Mutational analysis of a minibinder against a DUF2947 domain-containing protein

The target is a DUF2947 domain-containing protein from Gammaproteobacteria.

Target sequence: MSQYRSLADSGKEWVFRREEPFVSAEDRAAILLMTEPAGANIWRDYVSDAFLYPDLFSSDMWVKTGKTGEGDWESAWESDEPNLPAEVSAHCEQWGSDTKVYFCCHADFVIETTWGVFSRNWKAFLFLDSDAVLVGRKKKQALQFCENGKVALLMRG

Starting binder sequence: MTKAERLLETYEGRVLARQLLKIARTDRNGEKAYEAFLEVAAANNMSVLDAYELLNAEIDRKGVDRGSGIVPEVLEELEEELEEIAAQ

Modelled complex:
């Protein structure tokens, strides 16, 4: 049984087909929406077995209490700057471009891609959902983007 | 309760509202922003009026000041178009 479902059928593919920000056809092919069960396994294993949506995280859950630093994503996102904030790149500096990552919007909507694809297209991903938790497969580093324009630099326990 | 208020009670509706607000804040050409706004509405089976009402609800929810550069000429153009539709 496939671990992936159609991004087009989810109604979200258009986010990656805008004229701006542009996402190449090659990168779009690597943006893989997981099935609800497969995504829920990732969410449970990496994010939470108690909260299904980021805006419901309690103030005492690990994403809210365990940050090791903070960045500002929104000013760069709103500018012509193409790169992720330097603090974000530095936090994930051990990741290679082929490192598998999960962009976790909520428990039922998890996108698998690579760090390279996310890094090139981060503005499109944050247009899709600016509250998402990004995790690296078998990595301790994580990020939570927040709609307030900040990004929490996290280490999974 | 309005349709916009019902949408904002859901995670998906809040995500959509934030997308509309980002278009209103970041697109620098009014015509292109209006086209993007129509695309978002169509992709979500919403009328342009429904999408505009959701945008307004999100502006109010976040306490965004319409006059201080968060609401560019783009939002003003959207409002003019919707006023013409409402007058029909």
């Amino acid at each position: 049984m496939s671990q992936y479902r159609s991004l087009a059928d989810s109604g979200k593919e258009w986010v990656f087909r805008r004229e701006e920000p542009f996402v190449s056809a090659e990168d779009r092919a690597a943006i893989l929406l997981m099935t609800e069960p497969a995504g829920a396994n990732i969410w449970r294993d990496y994010v939470s077995d108690a909260f299904l949506y980021p805006d419901l995280f309690s103030s005492d859950m690990w994403v809210k209490t365990g940050k090791t630093g903070e960045g500002d994503w929104e000013s760069a996102w709103e500018s012509d700057e193409p790169n992720l904030p330097a603090e974000v790149s530095a936090h994930c500096e051990q990741w290679g471009s082929d490192t598998k990552v999960y962009f976790c919007c909520h428990a039922d909507f998890v996108i698998e891609t690579t760090w390279g694809v996310f890094s090139r297209n981060w503005k499109a991903f944050l247009f899709l959902d600016s509250d998402a938790v990004l995790v690296g497969r078998k990595k301790k580093q994580a990020l939570q983007f927040c709609e307030n324009g900040k990004v929490a630099l996290l280490m999974r326990g | 309760m309005t349709k916009a208020e019902r949408l904002l009670e859901t995670y998906e509706g809040r995500v959509l509202a934030r997308q509309l607000l980002k278009i209103a804040r970041t697109d620098r050409n009014g015509e292109k922003a209006y086209e993007a706004f129509l695309e978002v509405a169509a992709a979500n089976n919403m009328s342009v009026l429904d999408a505009y009402e959701l945008l307004n609800a999100e502006i109010d929810r976040k306490g965004v000041d319409r006059g201080s550069g968060i609401v560019p000429e783009v939002l003003e153009e959207l409002e003019e178009e919707l006023e013409e539709i409402a007058a029909q």

All structures and effects on binding described here are computed, and none is measured in an experiment.

Mutating the binder from Q to Y at position 19 probably impairs binding severely. In the starting design, Q19 on helix 2 lies against target F127 and hydrogen bonds to its backbone. The mutant cannot be placed reliably on the target, so its contacts are unknown. A rigid aromatic ring may be unable to reproduce the backbone hydrogen bond of the slimmer glutamine amide.

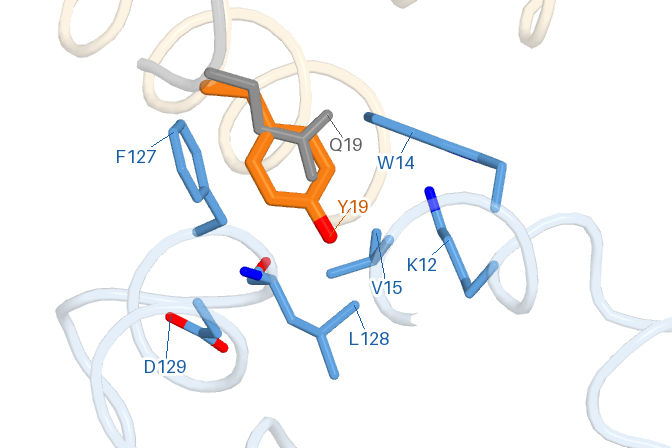
Q to Y at position 19, with the old side chain in gray, the new one in orange, and target residues including W14, F127 and L128 in blue. Each close-up shows one of several predicted models, with close polar atoms joined by dashes; the description keeps to bonds found in a majority of the models.

Checked in silico, R to Y at position 14 together with R to D at position 61 looks like a major downgrade from the starting design. Binder R14 on helix 2 forms a salt bridge with target D55, and binder R61 on helix 4 forms one with target E147. Without these arginines, no dependable binding mode emerges. Removing positive charge opposite acidic residues is a plausible cause, although the effects of the two mutations cannot be separated.

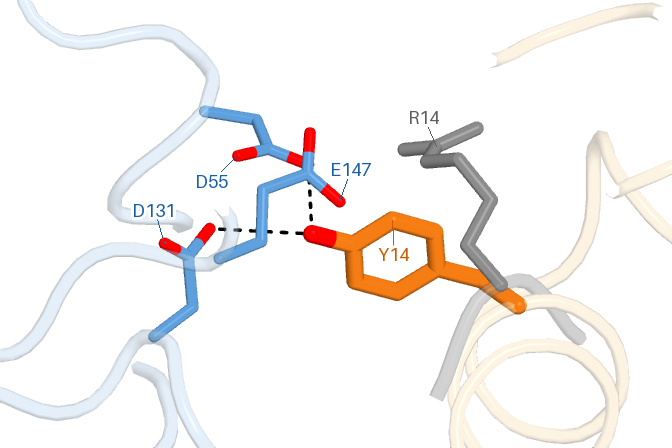
R to Y at position 14, shown with target D55, D131 and E147.

Swapping R to V at position 14, with no other change, gives a binder predicted to be weaker than the starting design. The short, uncharged valine loses the salt bridge to target D55 and finds no lasting partner. Nearby binder Y11 also stops packing against target P54 and D55, which suggests that the arginine helps hold this part of helix 2 against the target.

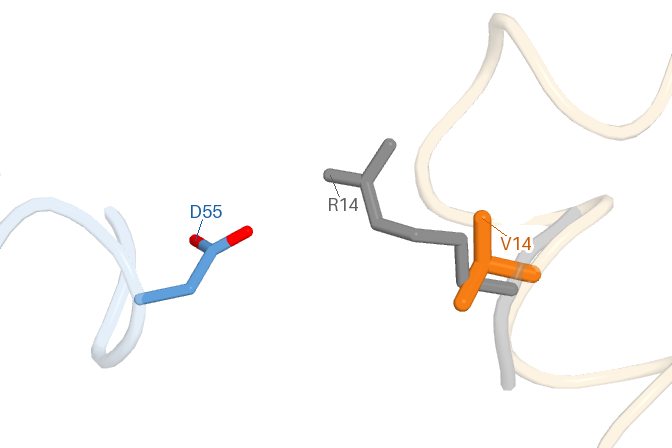
R to V at position 14, shown with target D55.

Following E to Q at position 9 and L to I at position 16, predicted binding is enhanced. Neither position 9 on helix 1 nor position 16 on helix 2 makes a persistent contact with the target, before or after. Elsewhere, binder K22 gains a salt bridge to target E74, while binder Y11 loses its packing against target D55. The benefit may be indirect, through a lower negative charge or a small adjustment of helix 2, and cannot be assigned to either mutation. Both are carried forward in what is now the best design so far.

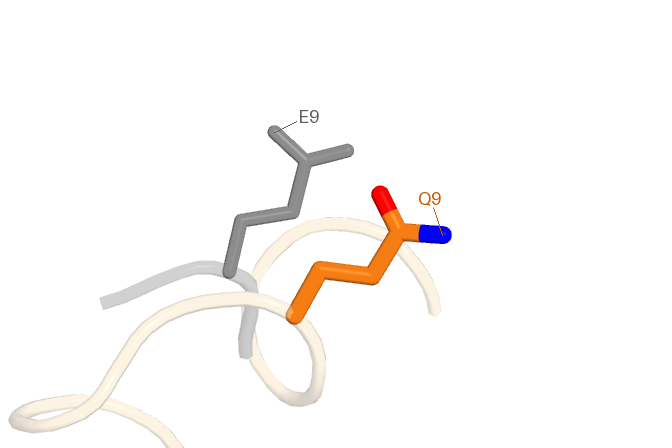
E to Q at position 9, with no target residue near enough to be drawn.

For the design with E to Y at position 12 and K to R at position 32, the computed affinity declines. Binder E12 on helix 2 forms a salt bridge with target K12, which the tyrosine only grazes. On helix 3, binder R32 keeps the salt bridge that the lysine makes with target E19. The lost charge pair at position 12 is therefore the likelier cause, though it is not tested alone.

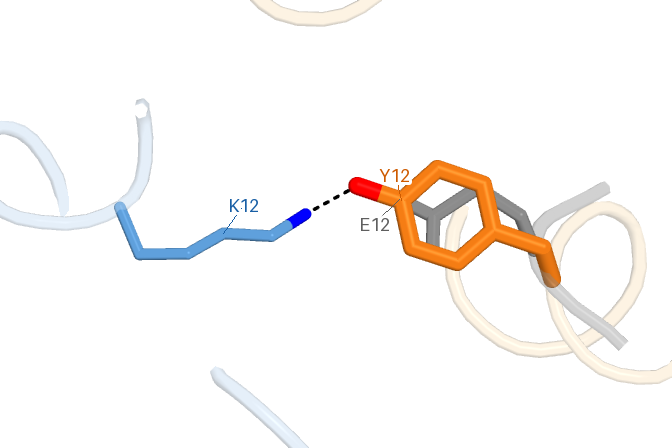
E to Y at position 12, shown with target K12.

Combining R to H at position 18 with K to Y at position 62 probably impairs binding. Like the arginine, binder H18 on helix 2 hydrogen bonds to target S130 and rests against target E147, but it lacks the salt bridges to target D129 and E147. On helix 4, binder K62 offers E147 a salt bridge and a backbone hydrogen bond, whereas the tyrosine offers only hydrogen bonding. The bridge from binder K22 to target E74 also disappears. Largely neutral side chains appear to be poor substitutes for cations at this acidic patch.

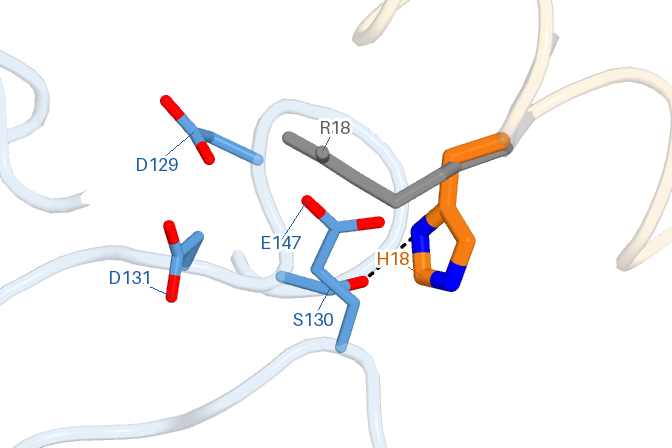
R to H at position 18, shown with target D129, S130, D131 and E147.

Evaluated computationally, Y to L at position 11 with T to H at position 26 looks like a large step down. Binder Y11 on helix 2 packs against target Y53 and H106 and hydrogen bonds to target D129 and the backbone of target C105. Leucine preserves the packing but has no polar group for those bonds. In the binder loop, H26 retains the threonine's contact with target W77 and adds packing and a hydrogen bond with target E78. Binder K22 trades its bridge to target E74 for hydrogen bonds to target S130 and the L126 backbone, and binder R18 loses its bond to S130. Loss of the tyrosine's hydrogen bonds may outweigh the gains, but a cost from H26 cannot be excluded.

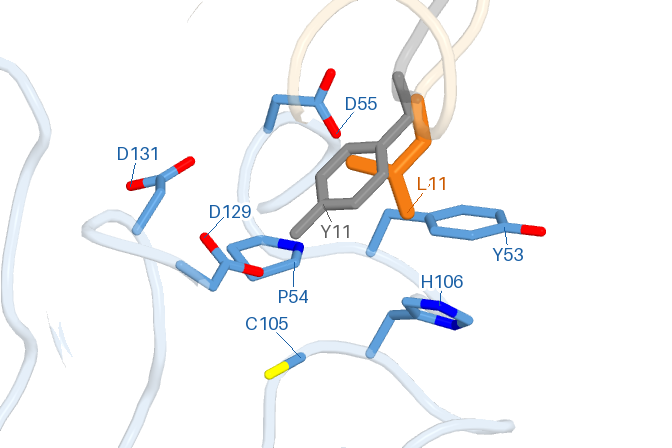
Y to L at position 11, shown with target residues including Y53, C105, H106 and D129.

With Y to S at position 11 and R to Y at position 14 swapped in, the binder is expected to end up far weaker. The modelled complex is too uncertain for new contacts to be described. Serine keeps a hydroxyl but is probably too short to reach the partners of binder Y11, and tyrosine at position 14 cannot form a salt bridge with target D55.

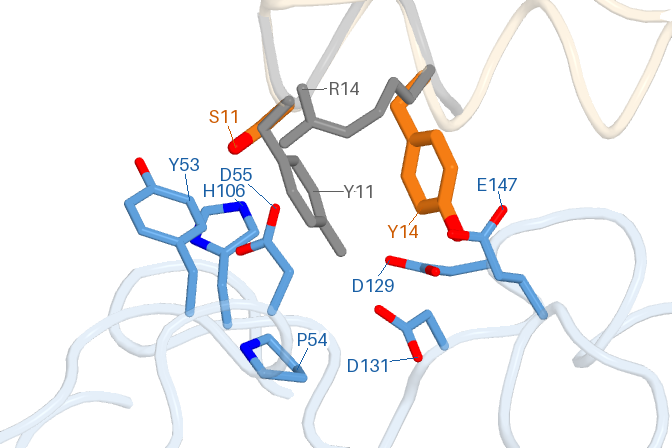
Y to S at position 11 and R to Y at position 14, overlaid on the earlier design's pose, with target residues including Y53, D55, H106 and D129.

After mutation of D to E at position 60, predicted binding is essentially unaltered. Neither acidic side chain engages the target consistently from this helix 4 position. The salt bridge between binder K32 and target E19 is lost at no evident cost, suggesting that it contributes little. The mutation is not retained.

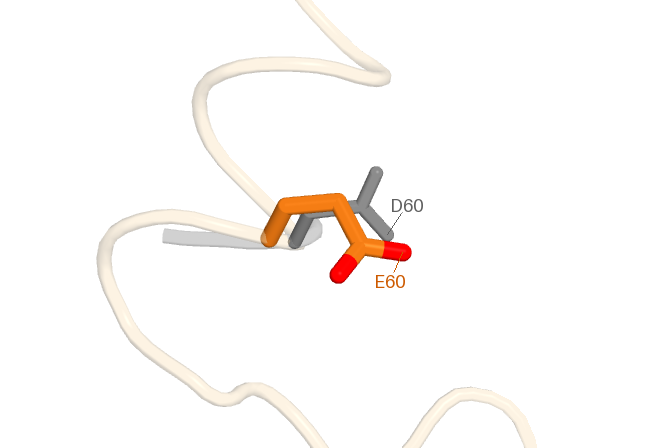
D to E at position 60, with no target residue within drawing range.

For the design carrying Q to M at position 19 and K to N at position 62, the modelled affinity falls. Binder M19 packs against target W14, F127 and L128, but gives up the glutamine's hydrogen bond to the F127 backbone. Binder N62 loses the lysine's hold on target E147. The surroundings also shift: binder K22 leaves target W73 and E74 and replaces binder R18 in bonding to target S130, while binder Y11 regains contact with target D55. Broader hydrophobic packing apparently does not repay the polar contacts lost across the two positions.

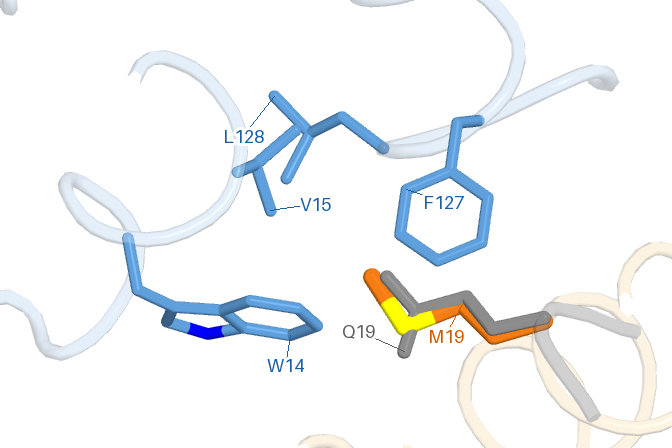
Q to M at position 19, shown with target W14, V15, F127 and L128.

Pairing R to Y at position 14 with A to K at position 36 probably weakens binding greatly. No trustworthy arrangement of the complex is obtained. Binder A36 on helix 3 only brushes target R18, so a lysine there could bring like charges together. Tyrosine at position 14 again removes the bridge to target D55. Its recurrence in designs that cannot be placed makes it the main suspect, although it is never tested alone.

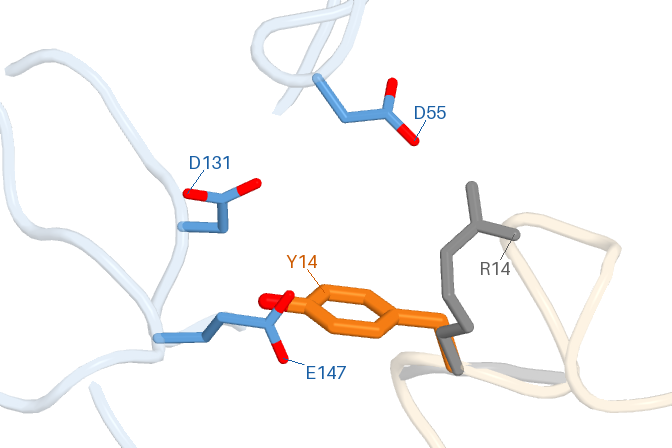
R to Y at position 14, overlaid on the earlier design's pose, with target D55, D131 and E147.

Tested in silico, V to Y at position 40 looks like a severe downgrade. Binder V40 on helix 3 sits against target W14, and the tyrosine contacts both W14 and target F127. New contacts link binder Y11, R18 and Q19 to target D55, D131 and S130, respectively. However, the salt bridges from binder E12 to target K12 and from binder R25 to target E78 break, as does the hydrogen bond from binder R18 to target S130. Such widespread changes suggest that the large ring fits only by shifting the binder.

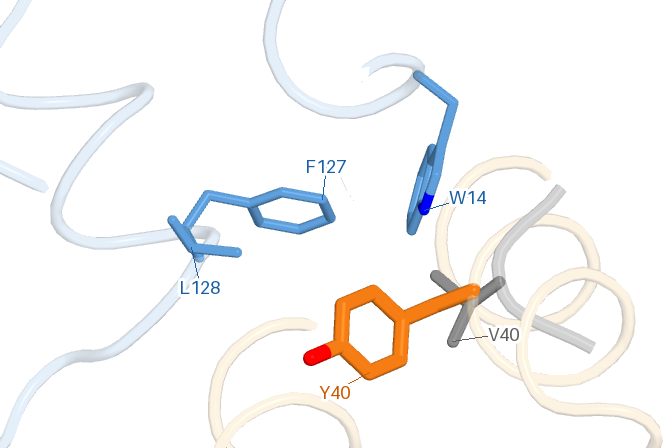
V to Y at position 40, shown with target W14, F127 and L128.

Swapping A to Y at position 43 yields a binder predicted to be stronger. This helix 3 position packs against target W14 both before and after, and binder Q19 now touches W14 as well. Only the bridge from binder K32 to target E19 is lost. Position 43, about a helical turn from position 40, seems to have room for a ring that covers more of the tryptophan than a methyl group can. The mutation joins Q9 and I16 in the best design so far.

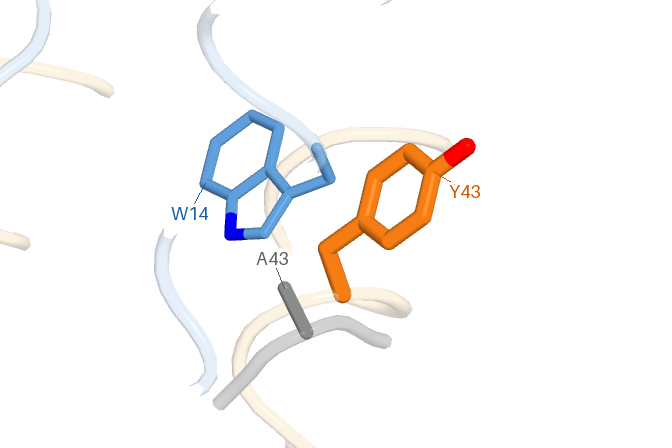
A to Y at position 43, shown with target W14.

Following R to K at position 28, computed binding is reduced. Both residues form a salt bridge from the binder loop to target D80, so the contacts do not explain the difference. The longer reach and broader hydrogen bonding of arginine may suit this carboxylate better.

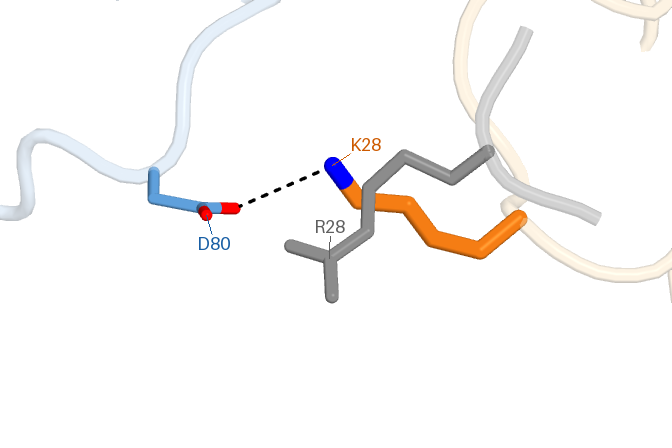
R to K at position 28, shown with target D80.

For the design with R to E at position 14, the predicted affinity declines sharply. The salt bridge to target D55 gives way to a close approach of negative charges. Binder K22 also loses its packing against target F127, although binder R25 gains a bridge to target E74. The penalty is larger than that of valine in the starting design, consistent with repulsion adding to the loss of attraction.

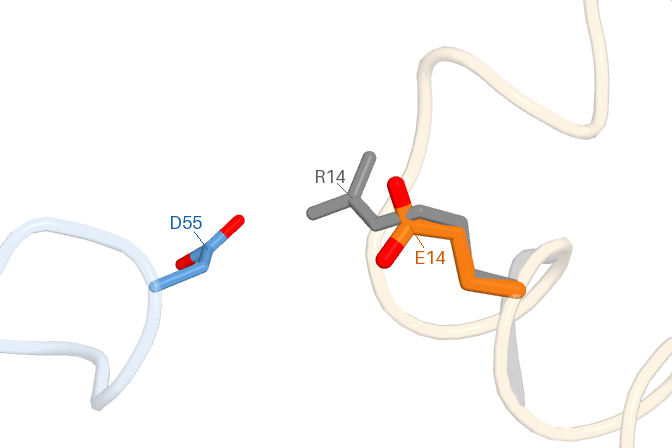
R to E at position 14, shown with target D55.

The best design overall carries E to Q at position 9, L to I at position 16 and A to Y at position 43. It is predicted to bind far better than the starting design, and its interface is modelled with confidence.

Final binder sequence: MTKAERLLQTYEGRVIARQLLKIARTDRNGEKAYEAFLEVAAYNNMSVLDAYELLNAEIDRKGVDRGSGIVPEVLEELEEELEEIAAQ

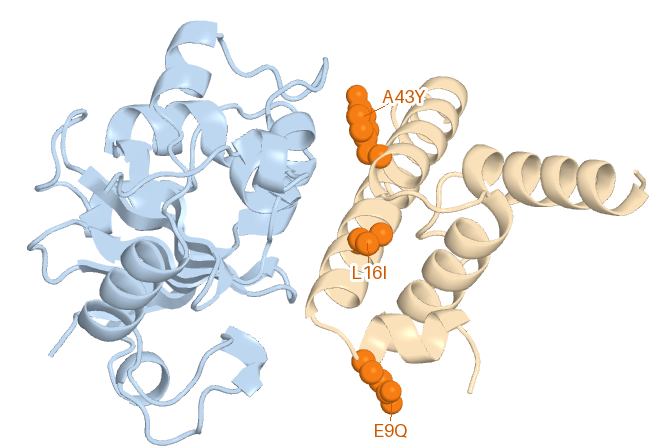
The final complex, with the target in pale blue, the binder in pale orange and the side chains that differ from the start as orange spheres.

Overall, the predictions favor a binder that meets the target's acidic residues with positive charge. Binder R14 pairs with target D55, binder R18 with target D129 and E147, binder R25 with target E78, and binder R28 with target D80, while binder R61 and K62 converge on target E147. Single mutations support arginine at positions 14 and 28, whereas the case for the others rests on paired mutations or contacts alone. Binder E12 supplies the opposite charge for target K12.

Around the target's aromatic residues, the predictions favor side chains that both pack and hydrogen bond: tyrosine at position 11, against target Y53 and H106, and glutamine at position 19, against target F127. Binder K22 and I23 add packing on F127, with K22 also lying against target W73 and W77. Target W14 is best served by a compact valine at position 40 and a tyrosine at position 43. The changes to avoid are neutralizing or reversing the charge at position 14, placing a bulky ring at position 19 or 40 and, less certainly, giving up the charges at positions 12, 18, 61 and 62 or trading the hydrogen bonds at positions 11 and 19 for hydrophobic contact alone.